# Antibody Fv mutants against a Cytophagales PadR protein

The target is the transcription regulator PadR N-terminal domain-containing protein from Cytophagales.

Target sequence: MKKLKLGAFEELVLLTTGVLQDNAYGVTIKLELEEQLNKSISLGALYSALQRLEEKGWVNSRIGGITEKQGGRRKQYFDITKEGMSILDEVRAMRNSLFDRLPQAKINLIKP

Starting Fv, numbered sequentially along each chain: VH: EVTLKESGPALVKPTQTLTLTCTFSGFSLSTGGKKVGWIRQPPGKALEWLANIWNNDEKLYNPSLKNRLTISKDTSKNQVVLTMTNMDPVDTATYYCARIVIGTASVWGQGTMVTVSS VL: DIQMTQSPSSLSASVGDRVTITCLASEDIEFRLAWYQQKPGKAPKLLIYAADDLESGVPSRFSGSGSGTDYTLTISSLQPEDFATYYCQQYNSFPFTFGGGTKVEIK

Modelled complex:
């Protein structure tokens, strides 16, 4: 799986979905992302990202309980899959590898 | 490449039970995020969603038909089976299985025409 | 159930025309709207999901727009292969429901 297949926004949505565990749905994912990014996120952009993530098998969508809705419609929940966790780990490892190669060894350049 | 193909009888008598099989390739229902659905289309009419089944065996049925529908899967054979009881001439339609992403049918089978008549 | 009202039910157009099809939902569906193309004797084909995102392989002359209850499919320059029936479909709540279809015919 190539790391270029996971866009930056898709990665944030996937991470947020995983963090929210069994309480990830459109509104909760949107609110969590907005808190982390300190900017507004459209529901349209969010659902576009979720569609692409499910197509790749990295999230699973499910419809909440069928028996009764309390105060509203049945919610559509999203869960990160084992494959989704794997791609996140792969992307993080690649980024950390590059970050660790930054020239950090110059801090103590001056010696008596 | 994802493909799906429906199989089953072309003709069913009223009151009989219809059994349709969807055989698919290019994905597995053992993989997270995967699901299959059934959708039908009466001749010259709008499409109607029937049922979905998830990789974790969770199921949803159209409430207007819920007492008549049963959906199941055989993950090892890459098959999904739909059973519909008490068939009536109004159930005459082309029946499609499809790979479902969130709530869209992203890839469709070719469809199988089922005629219900005596 | 969310009712989807599609208009027009049919239209006649020439190659090169701009075609606009509308879809009205009975309640807010929050961009969870798909468009499908169906040719006679064939299965439907997904064109657009999330109201405005093109499915892979779909020509850029197709576009979607809208929000809330009002959504639009536009074909910017109609081609011979675009004569078909088009359906909208909501996936905001189950059961997922379709519009009645719009048949686009050659003039």
């Amino acid at each position: 799986m190539k790391k270029l297949k996971l866009g930056a926004f898709e990665e944030l949505v996937l991470l947020t979905t995983g963090v929210l565990q069994d309480n990830a749905y459109g509104v909760t994912i949107k609110l969590e992302l907005e808190e982390q990014l300190n900017k507004s996120i459209s529901l349209g952009a969010l659902y576009s990202a979720l569609q692409r993530l499910e197509e790749k098998g990295w999230v699973n969508s499910r419809i909440g309980g069928i028996t009764e809705k309390q105060g509203g419609r049945r919610k559509q929940y999203f869960d990160i899959t084992k494959e989704g966790m794997s791609i996140l780990d792969e992307v993080r490892a690649m980024r950390n590898s590059l970050f660790d190669r930054l020239p950090q060894a110059k801090i103590n350049l001056i010696k008596p | 490449e994802v493909t799906l193909k429906e199989s089953g009888p072309a003709l069913v008598k009223p009151t009989q039970t219809l059994t349709l099989t969807c055989t698919f390739s290019g994905f597995s229902l053992s993989t997270g995020g995967k699901k299959v659905g059934w959708i039908r289309q009466p001749p010259g009419k709008a499409l109607e969603w029937l049922a979905n089944i998830w990789n974790n065996d969770e199921k949803l049925y159209n409430p207007s038909l819920k007492n008549r529908l049963t959906i199941s899967k055989d993950t090892s054979k890459n098959q999904v089976v739909l059973t519909m009881t008490n068939m009536d001439p109004v159930d005459t339609a082309t029946y499609y299985c499809a790979r479902i992403v969130i709530g869209t049918a992203s890839v469709w089978g070719q469809g199988t025409m089922v005629t219900v008549s005596s | 159930d969310i009712q989807m009202t599609q208009s027009p039910s049919s239209l006649s157009a020439s190659v090169g025309d701009r075609v606009t099809i509308t879809c009205l939902a009975s309640e807010d569906i929050e961009f969870r709207l798909a468009w499908y193309q169906q040719k006679p004797g064939k299965a439907p084909k997904l064109l657009i999901y999330a109201a405005d995102d093109l499915e892979s392989g779909v020509p850029s002359r197709f576009s979607g727009s809208g929000s809330g209850t009002d959504y639009t499919l536009t074909i910017s320059s109609l081609q011979p292969e675009d004569f078909a029936t088009y359906y909208c479909q909501q996936y905001n709540s189950f059961p997922f429901t379709f519009g009645g279809g719009t048949k686009v015919e050659i003039k």

All structures and binding effects described here are predicted by computation rather than measured.

## 1. VH G32I

G32I in CDR-H1 is predicted to impair binding. VH Gly32 lies at the fringe of target Gly57, Thr81 and Glu83. The mutant cannot be placed reliably, but a branched side chain may crowd this edge or restrict the loop backbone.

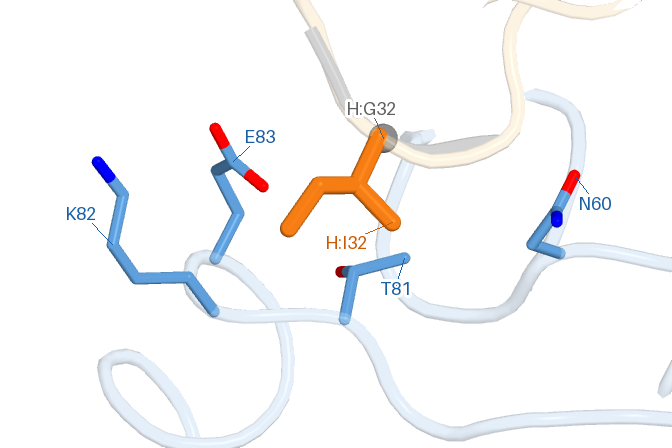
VH G32I laid onto the parent's pose, with the old residue gray, the new one orange, and target Asn60, Thr81, Lys82 and Glu83 blue. These views use one predicted model apiece and draw its polar contacts as dashes; the text follows the consensus of the predictions, so the two can differ.

## 2. VH V101W

Predicted binding is reduced by V101W in CDR-H3. VH Val101 rests against Gln51, Glu54 and Glu55 on a target helix. The indole is probably too large for this site, although its position is uncertain.

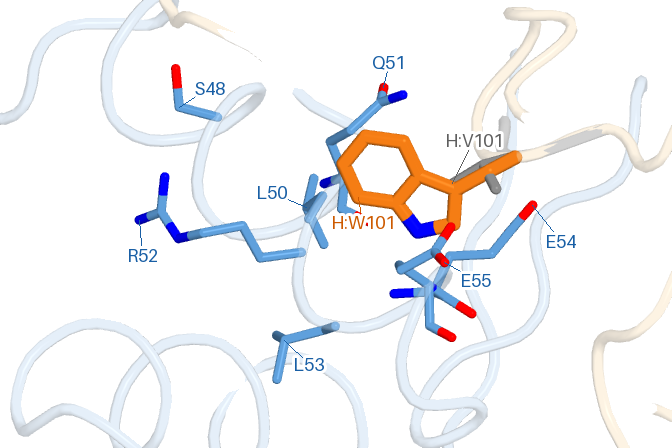
VH V101W laid onto the parent's pose, near target Gln51, Glu54 and Glu55.

## 3. VH R99H

The calculation disfavors R99H in CDR-H3. VH Arg99 forms a salt bridge with target Glu55 and a hydrogen bond to its backbone. A shorter, mostly uncharged ring may fit poorly here, but without a dependable mutant structure the cause remains open.

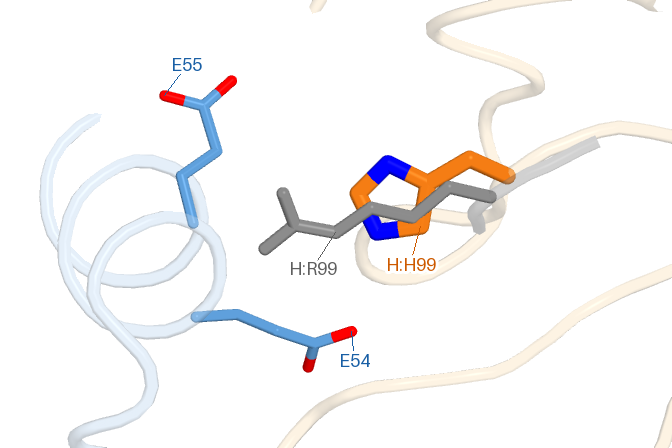
VH R99H with target Glu54 and Glu55.

## 4. VL Y49D

The framework edit Y49D is predicted to be deleterious. VL Tyr49 lies against target Gln51. The new contacts are unresolved, but aspartate presumably cannot replace the broad packing surface of the ring.

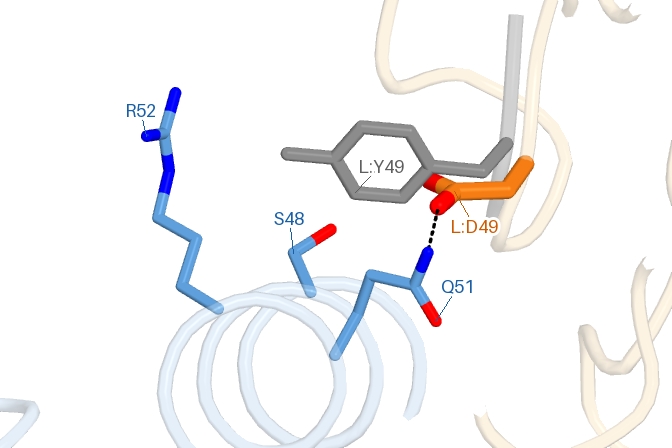
VL Y49D beside target Ser48, Gln51 and Arg52.

## 5. VH L60W

The CDR-H2 mutant L60W is predicted to bind more weakly. VH Leu60 makes a nonpolar contact with Ile63 on a target strand. Tryptophan is also hydrophobic, so its bulk is the likelier problem, though no trustworthy model confirms this.

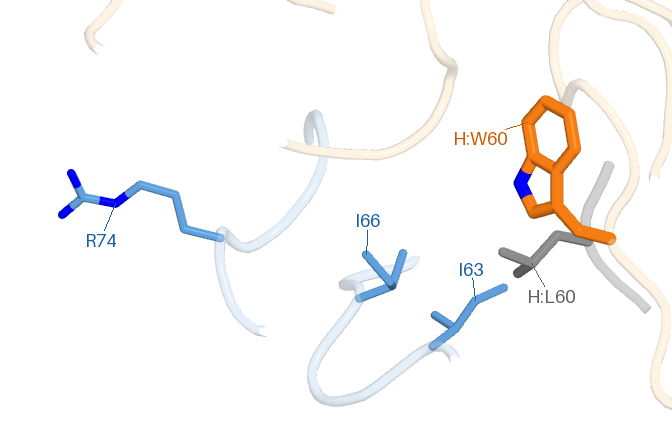
VH L60W with target Ile63, Ile66 and Arg74.

## 6. VH T104R and VL Y91N

Together, T104R in CDR-H3 and Y91N in CDR-L3 are predicted to impair binding. VH Thr104 hydrogen-bonds to target Gln51, while VL Tyr91 only grazes target Gln51 and Gln76. The pair may disturb the fit around Gln51, but the resulting arrangement is uncertain and neither edit can be blamed alone.

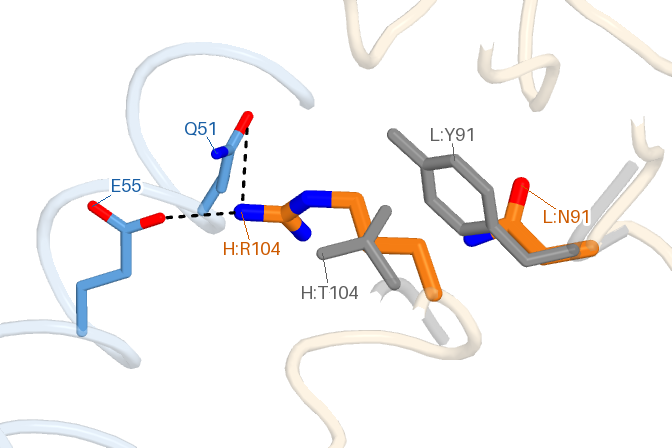
VH T104R and VL Y91N with target Gln51 and Glu55.

## 7. VL E30D

E30D in CDR-L1 is disfavored by the calculation. VL Glu30 makes marginal contact with target Leu43 and Tyr47, and aspartate keeps its charge with less reach. The mutant is not modelled reliably, and such light contacts do not explain the loss.

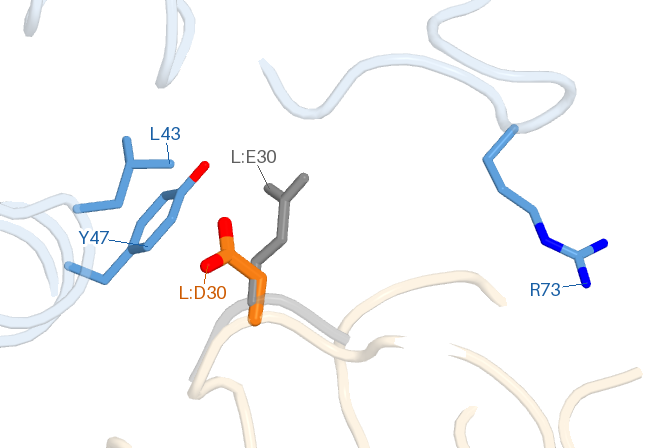
VL E30D near target Leu43, Tyr47 and Arg73.

## 8. VH W54Q

With W54Q in CDR-H2, predicted binding is greatly improved. VH Trp54 hydrogen-bonds to the backbone of target Ser61 and packs against target Ser61 and Arg62. Glutamine keeps the hydrogen bond and gives up the packing. This suggests that the strand accommodates a slim polar side chain more easily than a rigid indole, although the contacts alone do not account for so large a gain. The mutant becomes the parent sequence.

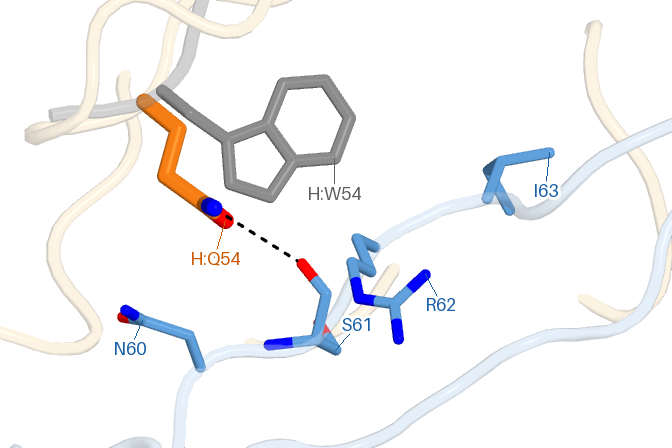
VH W54Q alongside target Asn60, Ser61, Arg62 and Ile63.

## 9. VH K35S

K35S in CDR-H1 is predicted to be strongly deleterious. VH Lys35 links the target's helix and strand through a salt bridge with Glu54 and a hydrogen bond to Ser61. Serine is short and uncharged, so both interactions are probably lost, though the mutant's binding geometry is undetermined.

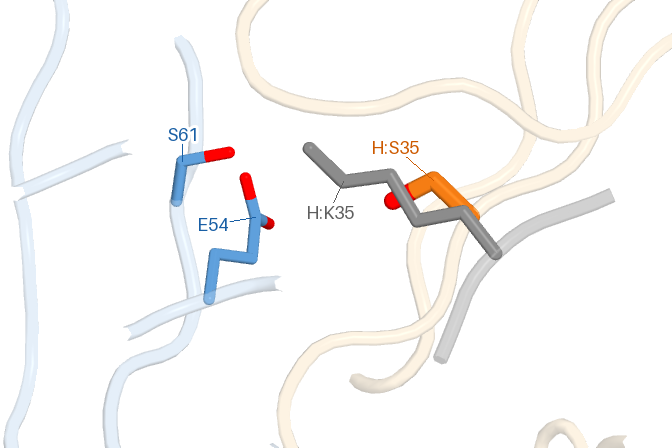
VH K35S with target Glu54 and Ser61.

## 10. VH V101T

The V101T mutant is predicted to bind more weakly. VH Thr101 retains valine's packing against target Gln51, Glu54 and Glu55 and adds a hydrogen bond to Glu55. VH Arg99 also regains a salt bridge with target Glu55 that the parent sequence lacks. These gains do not explain the outcome; the cost of burying a hydroxyl may outweigh them.

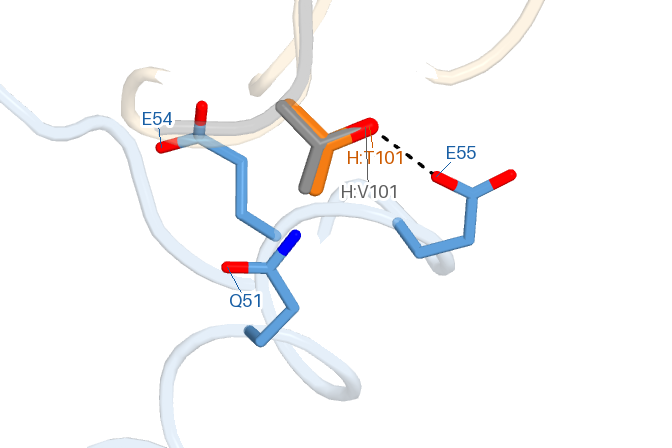
VH V101T beside target Gln51, Glu54 and Glu55.

## 11. VH I102N and VL N92Q

Combining I102N in CDR-H3 with N92Q in CDR-L3 reduces predicted binding. VH Ile102 packs among target Leu50, Gln51, Glu54 and Phe78. Asparagine keeps the backbone hydrogen bond to target Glu54 but trades the packing for hydrogen bonds to target Gln51, Ser61 and Gln76. VL Gln92 rests against target Arg73, which VL Asn92 only brushes.

Elsewhere, VH Lys35 replaces VH Gln54 in bonding to the target's Ser61 backbone, and VH Gly33 loses a backbone hydrogen bond to target Asn60. Lost nonpolar packing is a plausible cause, but the edits are not tested separately.

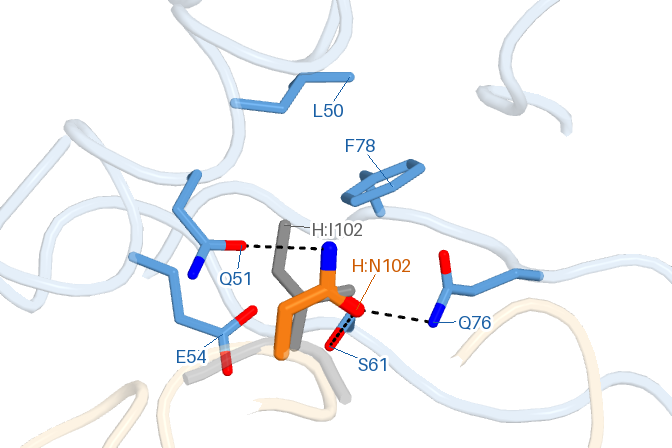
VH I102N among target Leu50, Gln51, Glu54, Ser61, Gln76 and Phe78.

## 12. VH R99N

R99N is predicted to be roughly neutral and is not carried forward. In the current parent sequence, VH Arg99 only hydrogen-bonds to the backbone of target Glu55, and asparagine makes no persistent target contact. That bond appears dispensable. The contrast with R99H may reflect histidine's shape or the salt bridge present in the earlier parent.

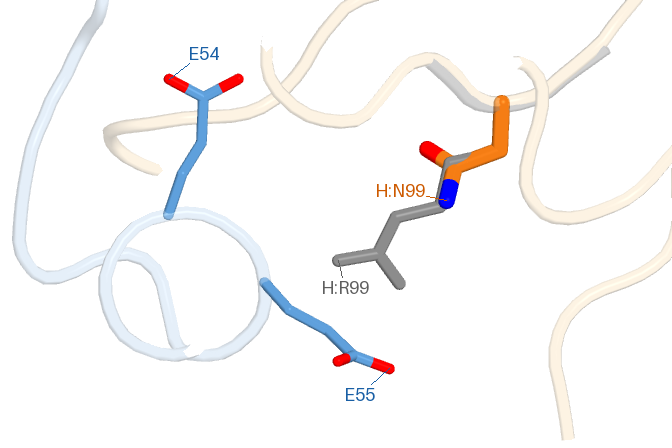
VH R99N with target Glu54 and Glu55.

## 13. VL D28Y

Predicted binding is essentially unchanged by D28Y in CDR-L1. Neither VL Asp28 nor the tyrosine engages the target consistently, which probably explains the tolerance. The parent sequence is retained.

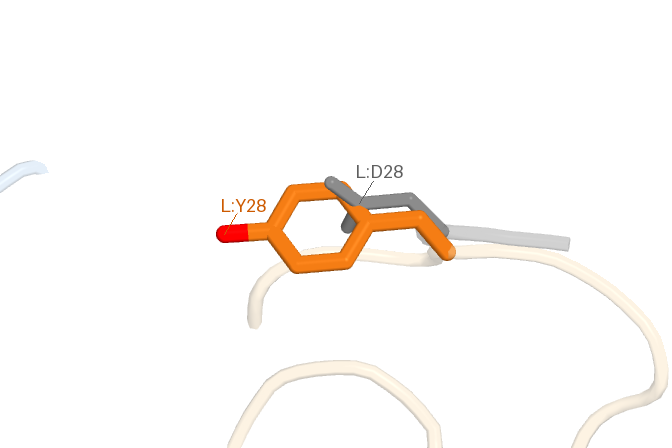
VL D28Y, with no target residue close enough to be drawn.

## 14. VH I102M

I102M is predicted to improve binding. VH Met102 preserves packing against target Leu50, Gln51 and Phe78, gives it up at Glu54, and extends it to Tyr47 and Gln76. Its backbone now hydrogen-bonds to target Gln76 as well as Glu54. A longer, flexible nonpolar side chain seems to fill this partly aromatic site better.

In addition, VL Glu30 gains a hydrogen bond to target Tyr47, and VL Tyr91 settles against target Gln51. VH Lys35 takes over the bond to the target's Ser61 backbone from VH Gln54, while VH Gly33 loses its bond to target Asn60. I102M joins W54Q in the parent sequence.

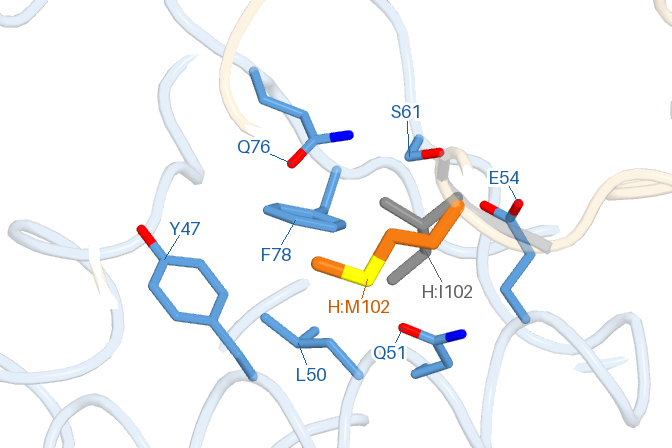
VH I102M among target Tyr47, Leu50, Gln51, Glu54, Gln76 and Phe78.

## 15. VH V101D

The calculation strongly disfavors V101D. VH Asp101 keeps valine's backbone hydrogen bond to target Gln51, but of the three helix residues it packs only against Glu55, bringing like charges together. Hydrogen bonds from VH Gly32 to target Glu83 and from VH Arg99 to target Glu55 also disappear. Repulsion probably compounds the loss of packing.

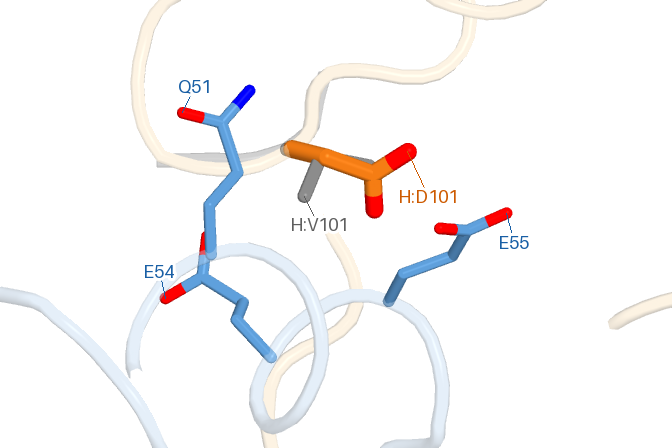
VH V101D beside target Gln51, Glu54 and Glu55.

## 16. VH N55Y and VL R32L

The mutant carrying N55Y in CDR-H2 and R32L in CDR-L1 is predicted to bind more tightly. VH Tyr55 packs against target Asn60, which VH Asn55 scarcely reaches. VL Leu32 keeps arginine's packing against target Tyr47 without its hydrogen bonds to Tyr47 and Gln76. Target Gln76 gains a hydrogen bond with the VL Tyr91 backbone and loses its packing with VH Met102.

Added ring contact or less buried charge could explain the gain, but the two contributions cannot be separated. Both edits are kept.

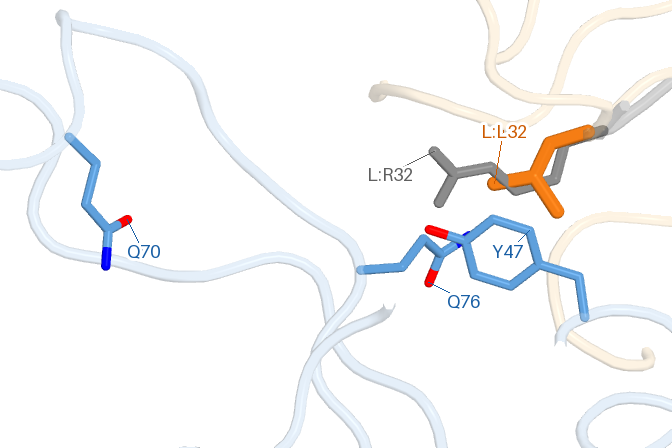
VL R32L with target Tyr47, Gln70 and Gln76.

## Final design and target preferences

Mutant 16 ranks highest overall. It carries VH W54Q, N55Y and I102M with VL R32L, has a confidently modelled interface, and is predicted to bind much more tightly than the starting Fv.

Final sequence: VH: EVTLKESGPALVKPTQTLTLTCTFSGFSLSTGGKKVGWIRQPPGKALEWLANIQYNDEKLYNPSLKNRLTISKDTSKNQVVLTMTNMDPVDTATYYCARIVMGTASVWGQGTMVTVSS VL: DIQMTQSPSSLSASVGDRVTITCLASEDIEFLLAWYQQKPGKAPKLLIYAADDLESGVPSRFSGSGSGTDYTLTISSLQPEDFATYYCQQYNSFPFTFGGGTKVEIK

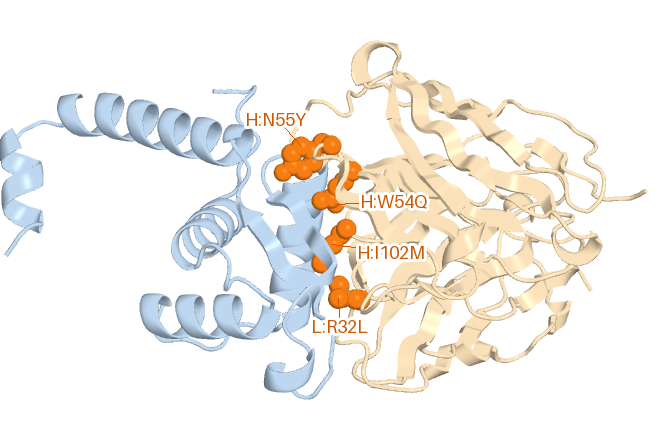
The final complex, with the target pale blue, the binder pale orange, and side chains that differ from the start as orange spheres.

At the centre of the interface, the predictions favor a compact nonpolar residue at VH 101 against the target helix, and methionine at VH 102 against target Tyr47, Leu50 and Phe78. They also favor lysine at VH 35 to pair with target Glu54. Along the target strand, glutamine at VH 54 and leucine at VH 60 are each preferred to tryptophan. Tyrosine at VH 55 and leucine at VL 32 are supported as a pair, and VH Gly32, VL Glu30 and VL Tyr49 each outperform the one replacement tried.

The calculations argue most strongly against placing an acid at VH 101 or exchanging VH Lys35 for a short, uncharged residue. They also disfavor bulk or a hydroxyl at VH 101, and suggest that extra hydrogen bonds in CDR-H3 are no substitute for well-fitted nonpolar side chains.